# Refining a minibinder against PqiC

The target is PqiC, a membrane integrity-associated transporter subunit from an Alphaproteobacteria bacterium: MALVVALSACAGPPPREYVLRTTATVDPSATLGAASPVVQVERVVLPDYLDTRDIVTRRDREVVTSETGRWAERLSLGATRLLAASLAAHLNGVAVTSTQPIDPPVMRVAVDVLRFDVVHDGPVVLTARWTITDGTGQKSLATAQATLQESVAGTRDDAVVAAMSLALEKLANRISAGIEPNLARRN

The starting design is a 66-residue minibinder: RRDEDEVVIVFLPELREELRAAAEYNEDGRLVFPDHPAMRRYPDDVARVEFDEDEERFYFYFDDDQ

Predicted starting complex, target first:
């Protein structure tokens, strides 16, 4: 018992680390240059209990964290990065950044995630509200909201991560619906 | 019934009025935007669009491939 407790300081492998990943591919025929418009995705705002490196599941009012997996970076940063990458795949000829560009962007996207729950024995539920503004952030060009769901294929961390990534990919596709009409008007 | 994701979008008034003026209903009773450059991807990514006259906003419905 005491020797086993002392060896517990070397217990178990460390948690696996995961990234949110889009399946979208960059169109190789798309050309980006100095004249390409830039859209900035601002850092996604999450509920505080989600903006950690813990992979979180909900059991009604209870928040449960994974003991076997964690995010490689804060969820808000990973979500911002995925949204920018997925939007870039949807918006042909547009540079999309998750960081503040040196020159002002033509548009900014501010995303407020109201819910991003992995429901125990249920789906991922993503509820978001977003605003598309001009490059200064002062003029609203569109506001929108949606609730999206994704099935979780199993109970393991990789199934949860895949479902959360797909939910964010869907969100990026929905955000593009508000961006494209405003881009077309610039020409 | 189909599993569709609803997106509520409120555009800047000038763009909203452009889209309303360009909108038509096709044979299936769906709202479409023929020849409007801002909407050239419809219906490729969007299953249907509705406009609420009272709230003056668009509802975009995306197919959820589940």
């Amino acid at each position: 018992m005491a020797l086993v407790v002392a060896l517990s300081a070397c217990a178990g492998p460390p948690p696996r680390e995961y990234v949110l990943r889009t399946t979208a591919t960059v169109d190789p025929s798309a050309t980006l240059g100095a004249a390409s418009p830039v859209v900035q995705v601002e850092r996604v705002v999450l509920p505080d209990y989600l903006d950690t490196r813990d992979i979180v599941t909900r059991r009604d009012r209870e928040v449960v964290t994974s003991e076997t997996g964690r995010w490689a970076e804060r969820l808000s940063l990973g979500a911002t990065r995925l949204l920018a990458a997925s939007l870039a795949a949807h918006l042909n000829g547009v540079a999309v950044t998750s960081t503040q560009p040196i020159d002002p962007p033509v548009m900014r996207v501010a995303v407020d995630v109201l819910r991003f729950d992995v429901v125990h024995d249920g789906p991922v539920v993503l509820t978001a509200r977003w605003t598309i503004t001009d490059g200064t952030g002062q003029k609203s060009l569109a506001t929108a909201q949606a609730t999206l769901q994704e099935s979780v294929a199993g109970t393991r961390d990789d199934a949860v991560v895949a479902a959360m990534s797909l939910a964010l990919e869907k969100l990026a596709n929905r955000i593009s619906a508000g961006i494209e009409p405003n881009l077309a008007r610039r020409n | 019934r189909r599993d569709e994701d609803e997106v509520v979008i409120v555009f800047l008034p000038e763009l909203r009025e452009e889209l309303r003026a360009a909108a038509e209903y096709n044979e299936d009773g769906r709202l479409v935007f023929p020849d409007h450059p801002a909407m050239r991807r419809y219906p490729d990514d969007v299953a249907r669009v509705e406009f609420d006259e009272d709230e003056e906003r668009f509802y975009f419905y995306f197919d959820d491939d589940q």

All structures and outcomes here are computed, and none has been confirmed by experiment.

The site pairs a target strand, L141 to E150, with a helical stretch from K170 to R185. The binder's first strand runs along the target strand, with backbone hydrogen bonds from binder V8, V10 and the following loop's L12 to target Q145, T143 and L141. Binder V7, I9, F11 and L15 supply nonpolar contacts, while D5, E18, R41 and D64 form salt bridges. Throughout, residues numbered 130 or higher are the target's, and the rest are the binder's.

## 1. Y42L

Y42 sits in a binder loop and makes no lasting contact with the target. With leucine there, the binder ends up with better predicted binding.

L42 rests against target A177, and nearby P43 and D45 gain contacts with target N173 and R174. Binder A38 reaches E180, while M39 eases away from P181. Leucine probably fits against the small alanine more readily than tyrosine, letting the loop settle. Y42L is carried forward.

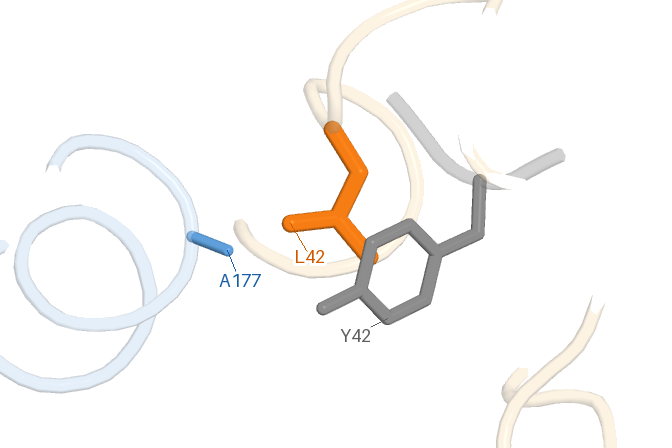
Y42L beside target A177, with the old binder laid onto the new pose, the old side chain gray, the new one orange and the target blue. Dashes in these pictures mark polar contacts in a single prediction; the discussion ignores those that don't recur across predictions.

## 2. D5E and V8N

In the first strand, D5 touches target L148 and pairs with R174, while V8 hydrogen-bonds to Q145 through the backbone. Taken together, the swaps appear to disfavor binding in the prediction.

E5 keeps the aspartate's contacts, but N8 loses the backbone bond and only grazes the target strand. Asparagine suits strands less well than valine, which makes it the likelier cause, though the swaps are not separated. Neither is kept.

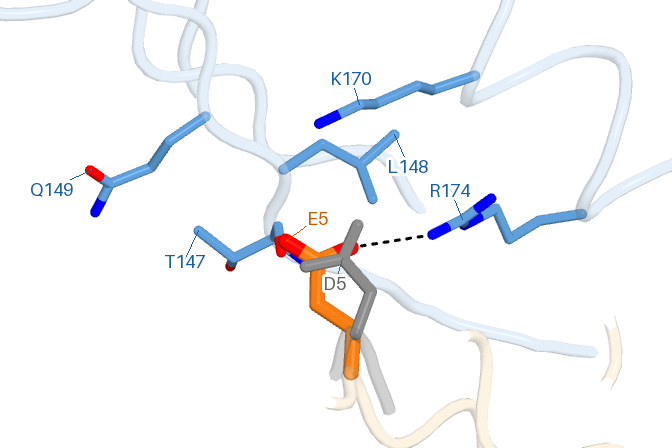
D5E with target L148, K170 and R174.

## 3. E18I and D64L

E18, in the first helix, forms a salt bridge with target R185, and loop residue D64 forms another with K170. There is reason to expect that these swaps make binding far weaker.

The variant cannot be placed reliably on the target and is dropped. Both basic residues lose an acidic partner, so charge pairing plausibly matters, although either swap could dominate.

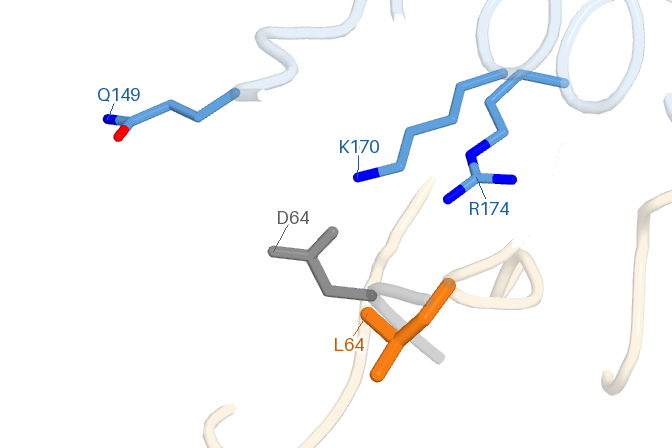
D64L near target Q149, K170 and R174, with the variant laid onto the earlier design's pose.

## 4. R41F and D45E

Consider R41, which pairs with target E180 from the second helix, and loop residue D45, which bonds to N173 and R174. Swapping both leaves predicted binding about level with the best design so far.

F41 lies against E180 without the charge pairing. E45 keeps the hydrogen bond to N173 but gives up R174, which binder D64 picks up. Gains and losses may simply cancel, and the swaps are not retained.

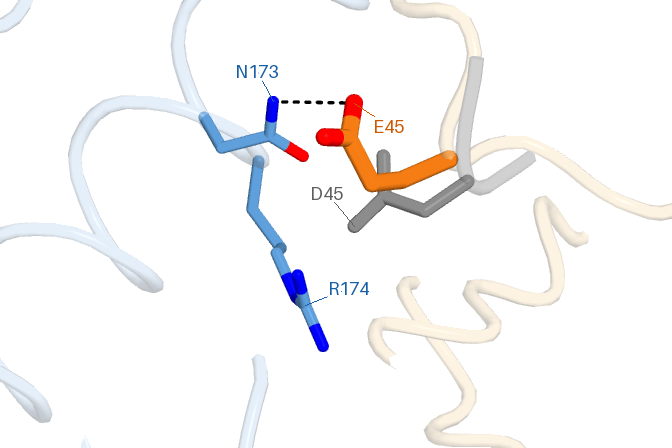
D45E with target N173 and R174.

## 5. L15Q

L15, in the first helix, nestles against target P181, N182 and R185. Per the model, binding after L15Q falls far below that of the best design so far.

No dependable bound arrangement emerges. Glutamine is close to leucine in size, so the likely problem is polarity: an amide is a poor partner for a proline ring and the carbon stem of an arginine. L15 stays.

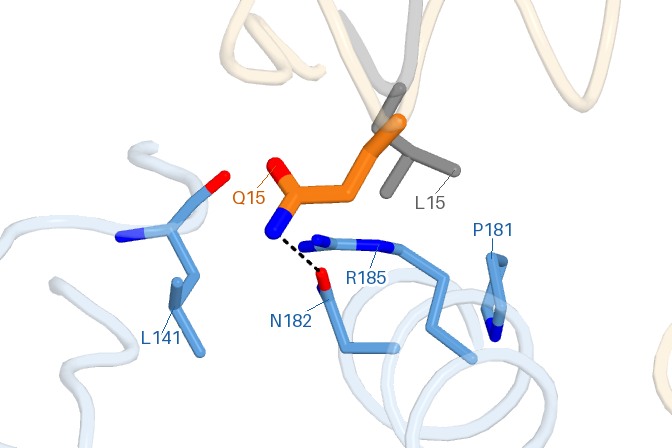
L15Q among target L141, P181, N182 and R185.

## 6. L15F and L19F

Both leucines touch target P181 from the first helix, and L15 also reaches N182 and R185. With two phenylalanines, the binder ends up with worse predicted binding.

F19 still meets P181, but F15 loses it, and binder F11 loses G178. The larger rings may crowd this patch and shift their neighbors. Both leucines remain.

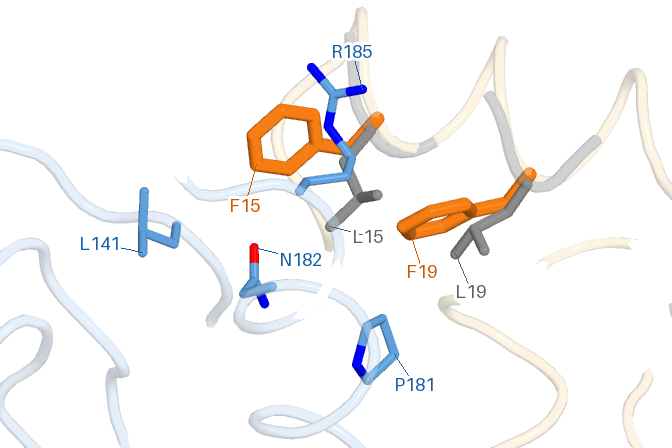
L15F and L19F with target L141, P181, N182 and R185.

## 7. V10S and H36Y

V10 shares a backbone hydrogen bond with target T143, while loop residue H36 only brushes A184. Taken as a pair, the swaps appear to favor binding in the model.

S10 keeps the backbone bond, and Y36 sits at the fringe of P181 and R185. These contacts don't explain the gain, and neither swap can be credited separately. Both join Y42L in the best design so far.

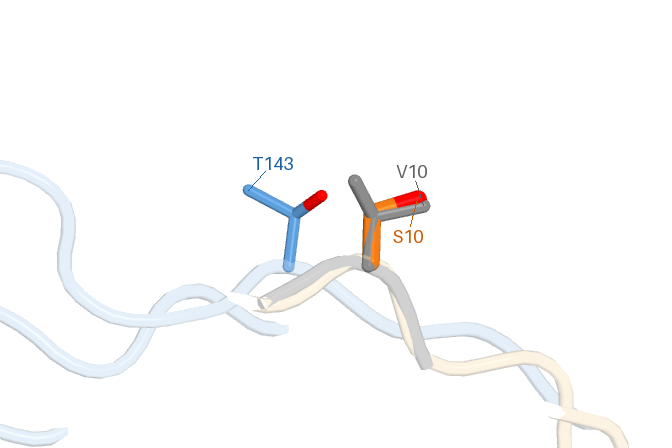
V10S beside target T143.

## 8. L15P and F62L

L15 covers target P181, N182 and R185, and F62, in the fifth strand, leans on R174. There is reason to expect much weaker binding from this variant.

Its position on the target is uncertain, and it is set aside. Proline could distort the first helix while removing leucine's contacts, and L62 would offer R174 less surface than a ring. Either or both may contribute.

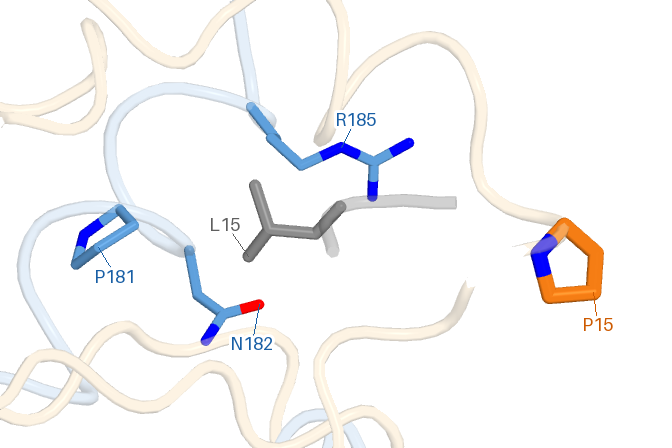
L15P near target P181, N182 and R185, with the variant laid onto the earlier design's pose.

## 9. S10L and F11V

Now take two neighbors in the first strand: S10 bonds to the backbone of target T143, and F11 contacts A142, G178 and P181. The swaps are predicted to hurt binding badly.

The model finds no convincing complex, and neither swap is kept. Valine is probably too short to span the target's strand and helix as phenylalanine does, though this variant cannot exclude a cost from S10L.

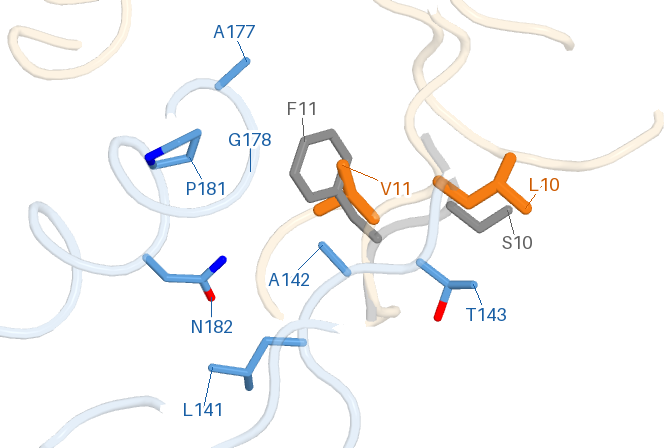
F11V and S10L with target A142, T143, G178 and P181.

## 10. F11S

This swap changes only F11, the ring against target A142, G178 and P181. Modelled binding moves sharply downward from the best design so far.

The binder no longer has a well-defined placement. The target's small alanine and glycine presumably leave room that a ring fills and a small, polar serine cannot. F11 is retained.

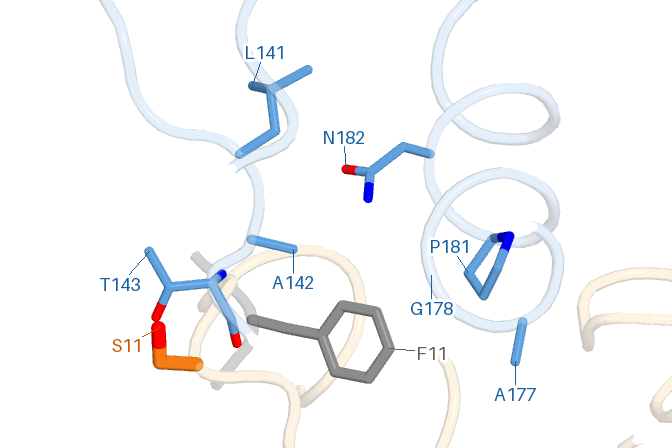
F11S near target A142, G178 and P181, with the variant laid onto the earlier design's pose.

## 11. F11L

Here leucine replaces the same ring at target A142, G178 and P181, keeping the position nonpolar. The binder ends up with far worse predicted binding.

Again there is no trustworthy placement, and the swap is dropped. Hydrophobicity alone seems insufficient, so the site probably needs phenylalanine's reach or flat shape.

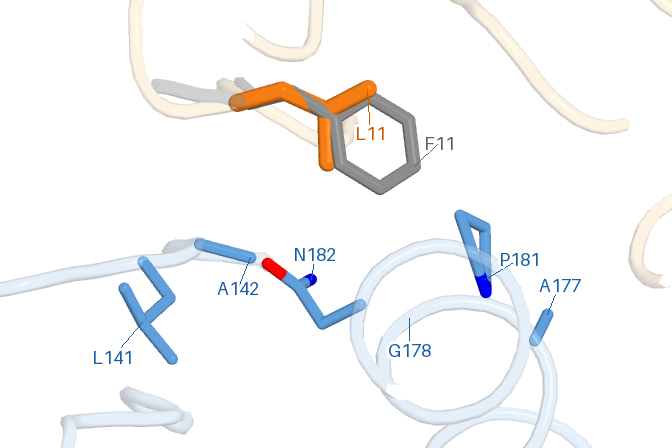
F11L with target A142, G178 and P181.

## 12. I9T and L42A

Strand residue I9 and loop residue L42 converge on target A177, with I9 also touching A144. Taken together, the swaps appear to disfavor predicted binding strongly.

The binder adopts a different pose, in which neither T9 nor A42 holds a contact. Shrinking both side chains, and making one polar, likely strips the nonpolar cover from A177. Neither swap is carried forward.

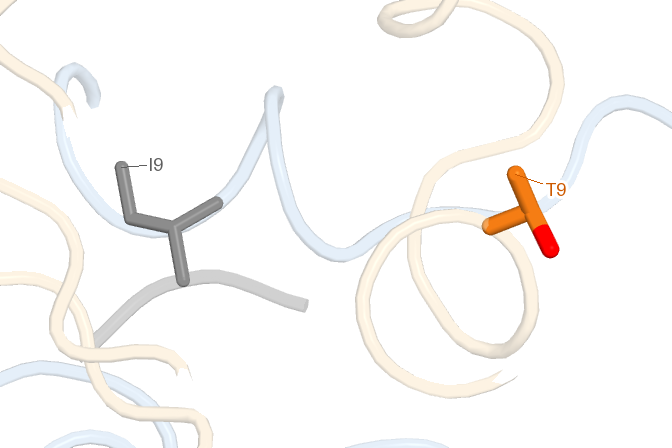
I9T with the old binder laid onto the new pose and no target residue close enough to draw.

## 13. S10Q and F11L

S10 pairs with the backbone of target T143, and F11 lies over A142, G178 and P181. There is reason to expect that these swaps weaken binding greatly.

The variant has no reliable docking position and is discarded. F11L alone already has this effect, so glutamine evidently fails to rescue it, and its own influence remains unknown.

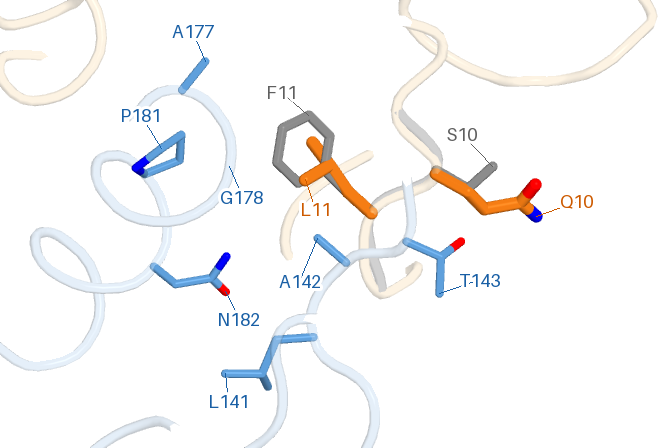
F11L and S10Q with target A142, T143, G178 and P181.

## 14. R30S

Let's turn to R30, in the binder's third strand, which has no consistent contact with the target. Swapping it for serine is predicted to help binding.

S30 also stays clear of the target, so contacts offer no explanation. An effect on the binder's fold or overall charge is possible. R30S joins the best design so far.

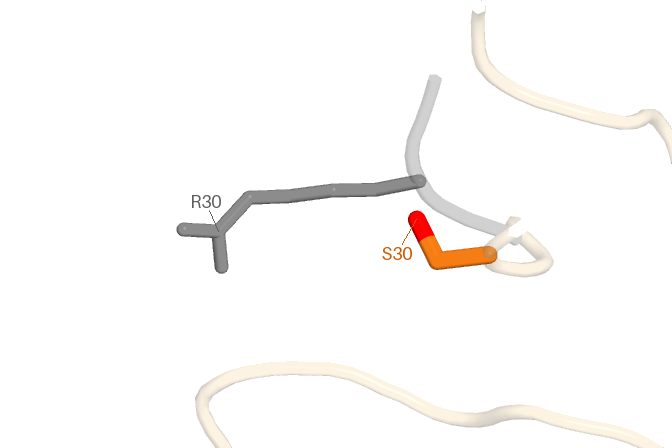
R30S, with no target residue close enough to draw.

## 15. M39L and E56Y

M39, in the second helix, only skims target P181, and E56, in the fifth strand, has no regular target partner. Per the model, binding drops steeply relative to the best design so far.

L39 actually makes fuller contact with P181, while Y56 remains off the interface. The contacts don't account for the loss, which might arise within the binder's own fold. Neither swap is kept.

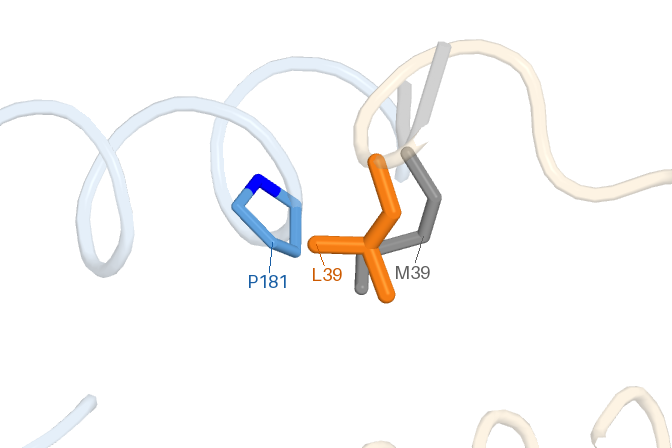
M39L beside target P181.

## The final design

The best design overall carries Y42L, V10S, H36Y and R30S: RRDEDEVVISFLPELREELRAAAEYNEDGSLVFPDYPAMRRLPDDVARVEFDEDEERFYFYFDDDQ

It is predicted to bind far better than the starting design, and its interface is modelled with confidence.

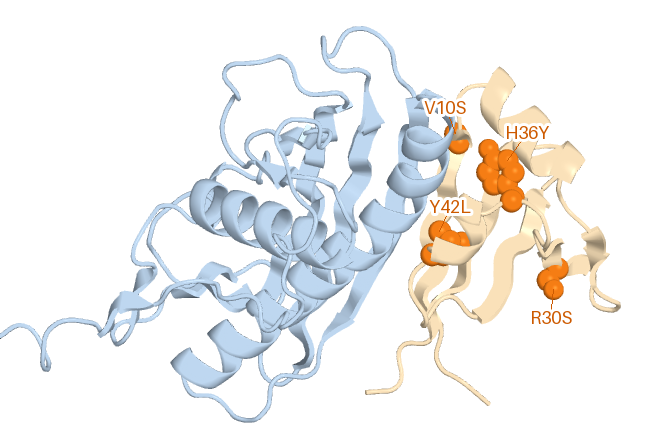
The final complex, with the target pale blue, the binder pale orange and side chains that differ from the start as orange spheres.

## What this target wants from a binder

The predictions favor a binder strand paired with the target's through the backbone at positions 8, 10 and 12, with well-fitted nonpolar side chains alongside. The clearest preferences are phenylalanine at 11, over target A142, G178 and P181, and leucine at 15, against P181. Leucine at 42 improves on tyrosine and joins I9 in covering target A177. Around this core, the favored design keeps acidic residues at 5, 18, 45 and 64 facing the target's K170, R174 and R185.

The predictions argue against a smaller side chain at 11 or a polar one at 15. Less directly, because the evidence comes from paired swaps, they disfavor enlarging 15 and 19, trimming 9 and 42, disturbing the strand pairing at 8, and removing the charges at 18 and 64.